Side-chain edits in a minibinder against a Nocardioides 4'-phosphopantetheinyl transferase

The surface that this 82-residue helical binder covered on the Nocardioides 4'-phosphopantetheinyl transferase was a patch of strands flanked by loops. Every structure here was computed, and every effect came from comparing modelled interfaces, with nothing measured.

Target sequence: MSGLRRSADDLLRAATGARRVVRLCPACGSGEHGRPVALGSDAHVSISYAGDLVAVAWSYDGPVGIDVELDIEQGADRQEWTRVEALLKATGEGVRAWPDVTLPDLPSRPIDVPRGYVGTVVGTGVSWRLAGPAAQAGPARP

Starting binder: NILEKLEKLLKLPKNSGTRRLIKQLIEFIKKVKKFPNPTKKKIGLEAIINVVNNLEEFFEPDDKGKVEKLEKELVEMFKEVQ

Predicted starting complex, target first:
Amino acid sequence: MSGLRRSADDLLRAATGARRVVRLCPACGSGEHGRPVALGSDAHVSISYAGDLVAVAWSYDGPVGIDVELDIEQGADRQEWTRVEALLKATGEGVRAWPDVTLPDLPSRPIDVPRGYVGTVVGTGVSWRLAGPAAQAGPARP
Amino acid sequence: NILEKLEKLLKLPKNSGTRRLIKQLIEFIKKVKKFPNPTKKKIGLEAIINVVNNLEEFFEPDDKGKVEKLEKELVEMFKEVQ
């Protein structure tokens, strides 16, 4: 966890000019989880972890969300799951009230992730990057 | 009182990331004030103090004293929780 978290924070600092990436869980106050904030930058940011993959996203144009998941069954249902999660992240809401929560009307799109994963990014003017051992897998990726 | 001070601090940082974290902190403090359990309230206040510590460097030099004063007030509140 700390290695992947460090990679995510390093990527966001480099991409956005932020001096620090901090988290505050709205339920418990832990700095180990919760919505990340890029201190020293105007960028909205989002982070997702799955297996050995880290995905980060940022935007200066508004809220952003990103979600990646292991795709054991390689199905459309898993892709749709990442879309829902990324949308909820963009609002700052957790999945606590899902399925009773209304999803925000924000642009979403699938992202190009390593084999065995699926992912979605949400927001306007969004850039994203991958890190971690899975992101460094073979050169055969399209 | 603490909420009022944070609302005033919210207007001072130049970058919106810092302002967004202050907004998150305000919402978290509202929850901590409602905690009936003193142990949970102390844990919440400690988390708030840690966040305030991280904020000071993102304020202009003339405003850092306001953040330091707020931190000291939070530490006193932490000590007084029964």

The target's strands presented hydrophobic V22, L24, V37 and L39, with R19 and R20 nearby. Its loops at C25 to G31 and G40 to A43 offered exposed backbone. Each candidate was made from, and compared with, the best design so far, called the parent. All edits were in the binder.

The predicted annotation for F35Y was affinity-neutral. Both rings at this loop position only grazed target A27, so the hydroxyl apparently had little to offer. The starting design remained the parent.

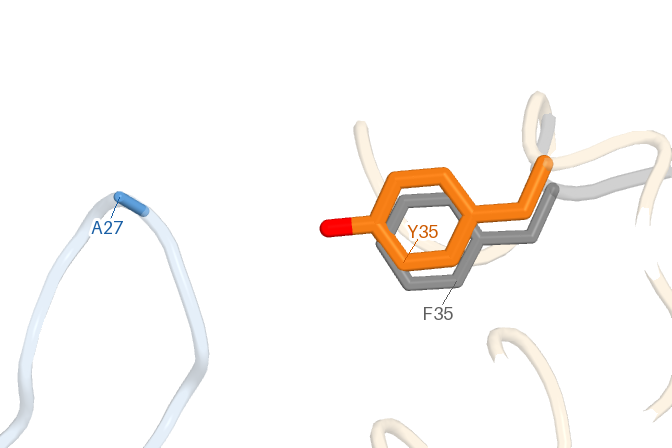
F35Y beside target A27, with the old side chain gray, the new one orange and target residues blue. In every panel, a dashed line is a polar contact in that particular model; the text goes by what most predictions agree on, which may be fewer bonds.

Binding under N15D was predicted to improve greatly. This loop residue kept its hydrogen bond to the backbone of target G40 and extended its packing to target S41. The carboxylate may have suited that backbone better, or stabilized the start of the binder's second helix, though the small contact change hardly explained so large a gain. This became the parent.

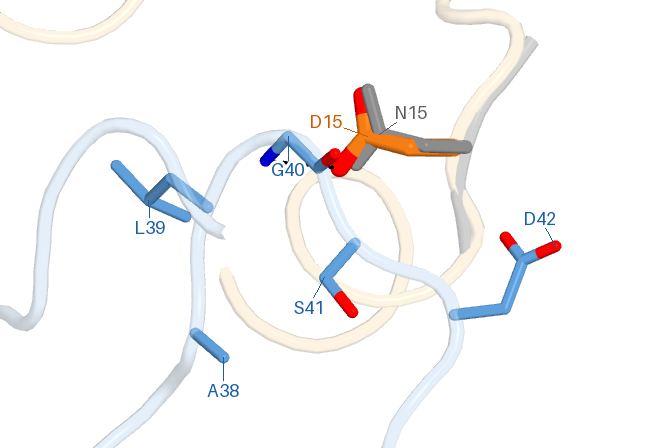
N15D with target A38 through D42.

Scoring K14Y+F58L suggested much poorer binding. No reliable pose emerged, so the new contacts were unknown. Binder K14 had only brushed target D42, whereas F58 in the third helix had lain against target R19, R20, L39 and G40. Losing that ring was a plausible cause, but the edits were not separated.

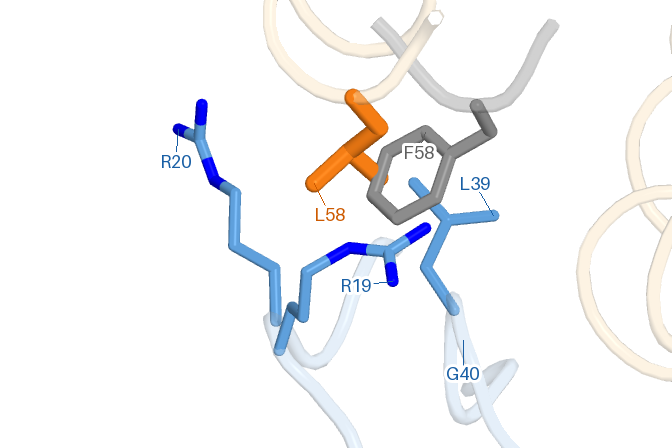
F58L with target R19, R20, L39 and G40.

K14A+Q24I+L25N+F28K came out as strongly affinity-reducing in the prediction. Binder I24 packed against target L24, but K28 traded the ring's contact with target P26, C28 and G29 for a hydrogen bond to the C25 backbone. That trade may have been costly, as may putting polar asparagine in place of binder L25.

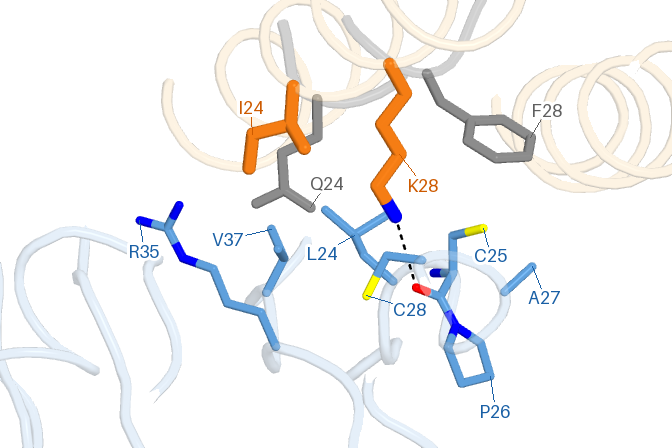
F28K and Q24I with target L24 through C28, R35 and V37.

Under Q24M+P61E, modelled binding improved. In the second helix, glutamine had hardly reached target L24 and V37, while methionine settled against both and against target R35. A flexible nonpolar chain seemed to suit this patch. Position 61 made no lasting contact, but removing proline could have helped the fourth helix, so the credit stayed undivided. Both edits were carried forward.

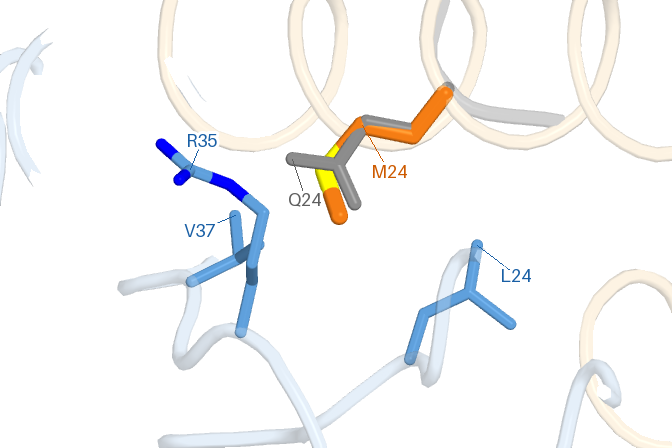
Q24M with target L24, R35 and V37.

Scoring V51N suggested unchanged binding. Valine in the third helix had skimmed target L24, and asparagine skimmed both L24 and G29, apparently too lightly to matter. The parent stood.

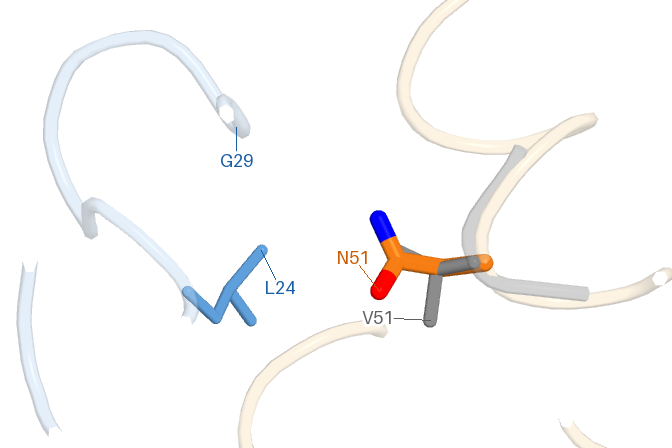
V51N with target L24 and G29.

For D15N+F28Y+N53D+N54E, the prediction was a large drop in affinity. Binder Y28 hydrogen-bonded to the backbone of target C28 and G29, and E54 formed a salt bridge with target R20, while D53 made no lasting contact. However, binder N15 lost the packing on target S41. Since N15D alone had helped so much, its reversal was the likeliest cause.

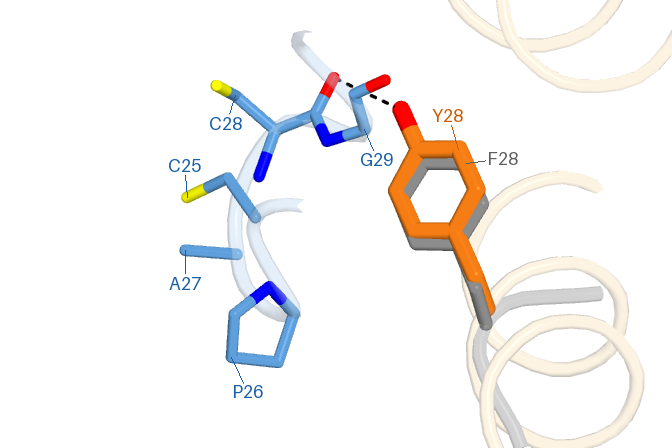
F28Y with target C25 through G29.

Binding under S16G was predicted to be preserved. Glycine lost serine's side-chain hydrogen bonds to target D42 but kept the one from its own backbone, suggesting that the hydroxyl was dispensable. The edit was not kept.

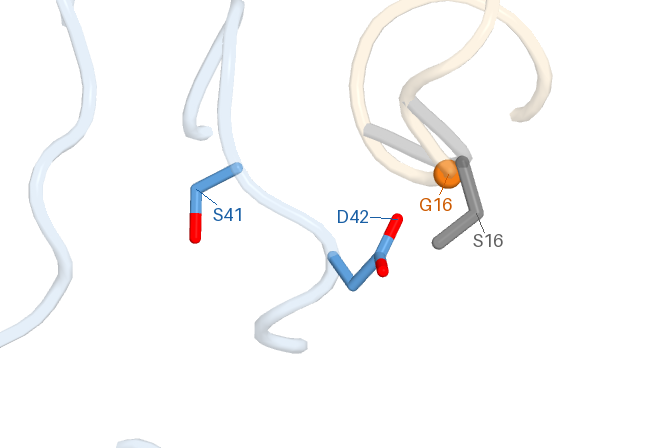
S16G with target S41 and D42.

Scoring K11S+S16Q+L25I+A47H pointed to better binding. Binder A47 had only rested on target G29, whereas histidine also reached S30 and hydrogen-bonded to the C28 backbone, a reasonable fit for a polar ring beside an open loop. Binder Q16 packed on target D42, and binder I48 gained contact with target L24. Binder S11 stayed clear of the target and I25 remained marginal. No edit was isolated, and all four entered the parent.

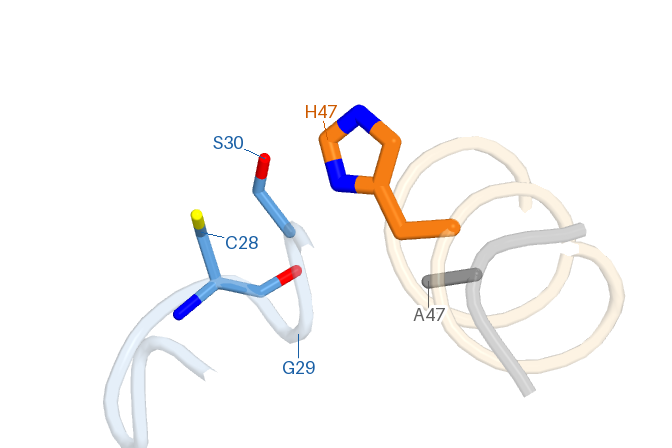
A47H with target C28, G29 and S30.

Q16H+R20N+L21Y+F58Y was affinity-neutral in the model. Binder N20 gave up arginine's hydrogen bonds to target D42, A43 and H44, but binder H16 now bonded to H44. Binder Y21 spread further across the strands and bonded to the target R23 backbone, while Y58 kept its packing on target L39. Gains may have offset losses, and the parent was retained.

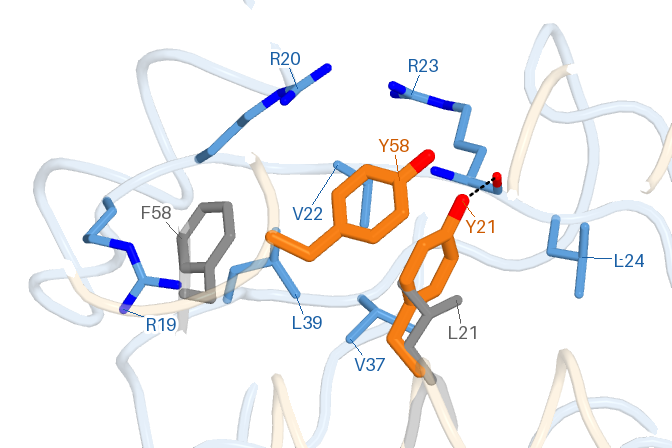
L21Y and F58Y with target R19, R20, V22, R23, L24, V37 and L39.

With D15F+R20K+F28W+F35Y, predicted binding was severely impaired, and the pose shifted. Binder F15 could not make aspartate's hydrogen bond to target G40. Binder K20 lost arginine's bonds and sat near the likewise positive target R35. Binder W28 still lay on the loop around target C28, and Y35 lost its faint contact. The missing bonds and charge repulsion were plausible causes.

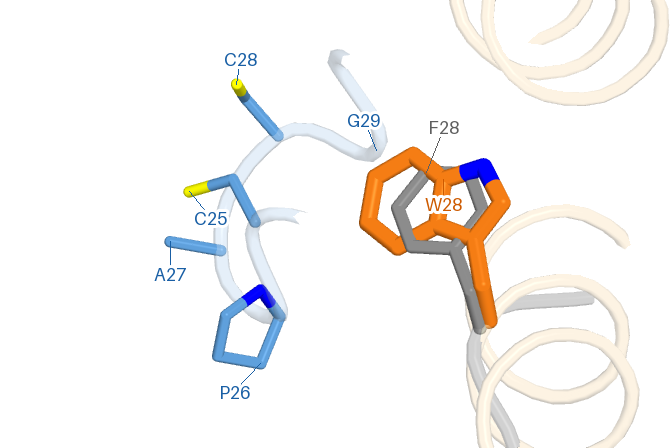
F28W with target C25 through G29.

Scoring K31F+F58L indicated poorer binding. Binder F31 packed on target A27 but gave up lysine's hydrogen bond to the P26 backbone. The smaller binder L58 kept target L39 and lost R19 and R20. Arginines pack well against aromatic faces, which may explain a preference for a ring there, although either edit could have been responsible.

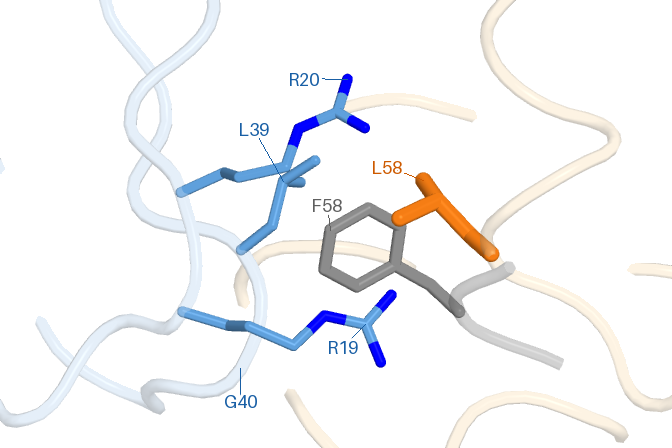
F58L with target R19, R20, L39 and G40.

The computed verdict on K64I was affinity-neutral. Neither residue at this fourth-helix position made lasting contact with the target, and the edit was dropped.

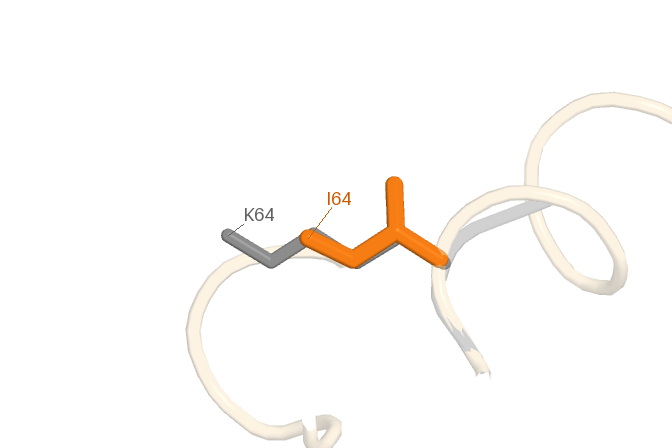
K64I, with no target residue near enough to draw.

Binding under E7K was expected to be preserved. This first-helix position was off the interface before and after, which probably explained why reversing its charge did so little. It was not adopted.

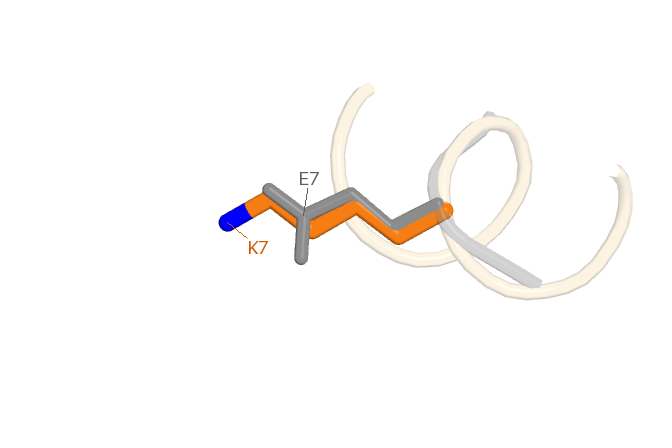
E7K, with no target residue within drawing range.

Scoring V51N on the updated parent suggested no real change in binding. Unlike the loosely touching valine, asparagine packed on target L24 and hydrogen-bonded to the G29 backbone. Meanwhile binder H47 lost its bond to target C28 and binder I48 left target L24, so contacts seemed merely to be exchanged. Valine stayed.

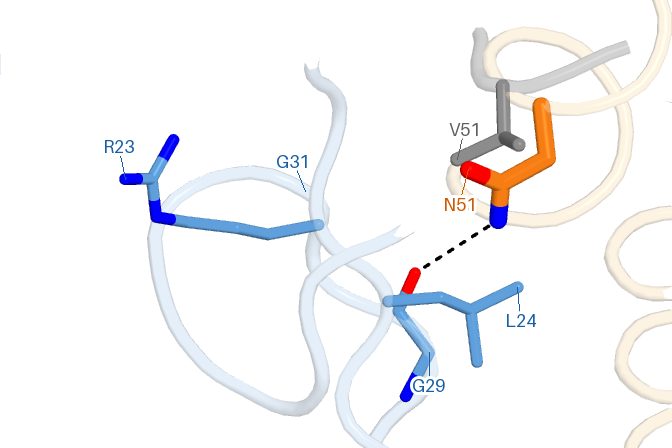
V51N with target R23, L24, G29 and G31.

V51N+N54T was predicted to be affinity-neutral. Binder N51 made the same exchange with its neighbours. Binder N54 had just brushed target R20, and threonine added only glancing contact with target V22 and L39. Neither edit was kept.

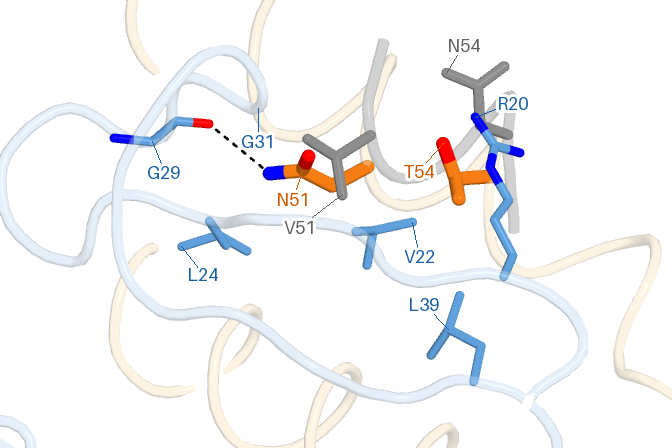
V51N and N54T with target R20, V22, L24, G29, G31 and L39.

Under I25V, modelled binding held steady. Both branched side chains only grazed target L24, so the missing carbon apparently mattered little. The parent kept isoleucine.

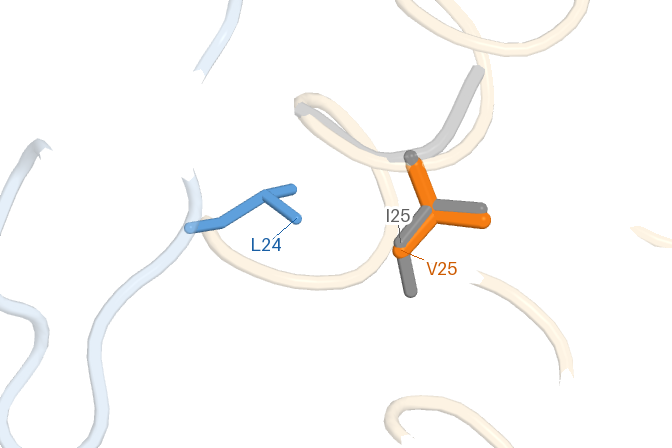
I25V with target L24.

Scoring K33E suggested unchanged binding. This second-helix position had no lasting target contact with either charge. Elsewhere, binder H47 gained a bond to the target S30 backbone and binder I48 lost target L24. The parent stood.

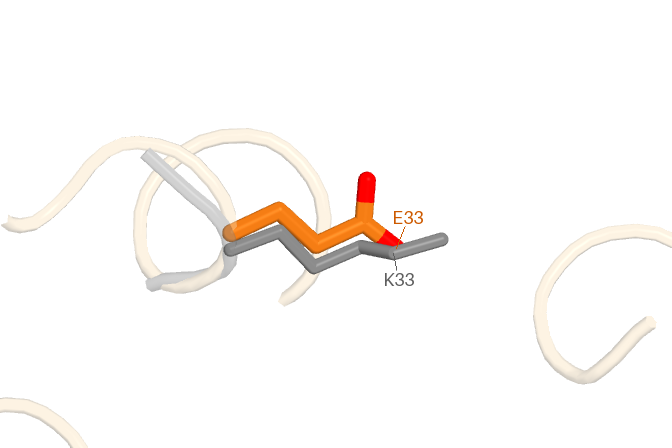
K33E, with no target residue close enough to show.

R20N+F28K+L55V+F58V was computed to be strongly affinity-reducing, and gave no trustworthy pose. It removed the binder arginine that had bonded to target D42 through H44 and the rings that had covered target A27 through G29 and R19, R20 and L39. Binder L55 had been marginal. R20N had been tolerated in other company, so losing both rings may have weighed more.

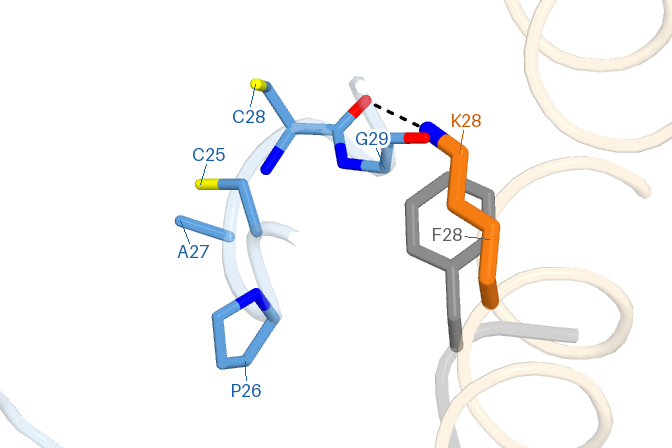
F28K with target C25 through G29.

The best design overall carried K11S+N15D+S16Q+Q24M+L25I+A47H+P61E. It was predicted to bind far better than the start, with a confidently modelled interface.

Final binder: NILEKLEKLLSLPKDQGTRRLIKMIIEFIKKVKKFPNPTKKKIGLEHIINVVNNLEEFFEEDDKGKVEKLEKELVEMFKEVQ

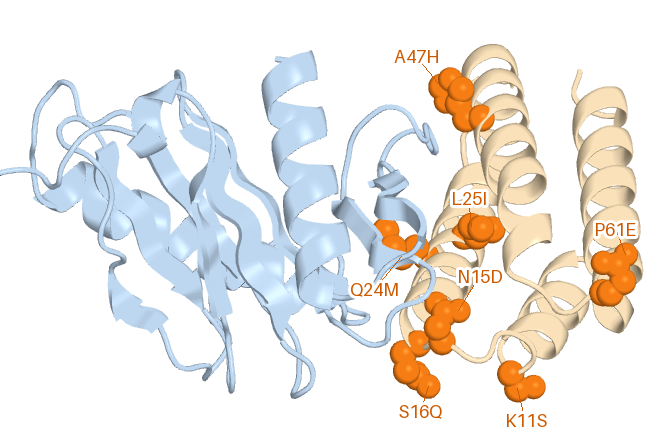
The final complex, with the target pale blue, the binder pale orange and side chains that differ from the start as orange spheres.

For this target, the predictions most clearly favored aspartate at binder position 15, against target G40 and S41. Beside it, binder positions 16 and 17 bonded to target D42 and S41 through their backbones, with some side-chain freedom at 16, and binder R20 bonded to target D42 through H44. Over the target's hydrophobic strands, the favored design placed nonpolar L21, M24 and I48. It covered the target's P26 to S30 loop with aromatic F28 and hydrogen-bonding K31 and H47, and met target R19 and R20 with acidic E57 and aromatic F58.

The predictions disfavored candidates that replaced binder D15, put lysine at 28 or shrank 58 to an aliphatic residue. Lysine at 20 and phenylalanine at 31 also appeared in a poorer candidate each. All of these warnings came from combined edits, with only the preference for aspartate over asparagine at 15 tested alone. Edits at binder positions 7, 33, 35 and 64 changed little, and an extra hydrogen bond, as at 51, did not by itself bring better predicted binding.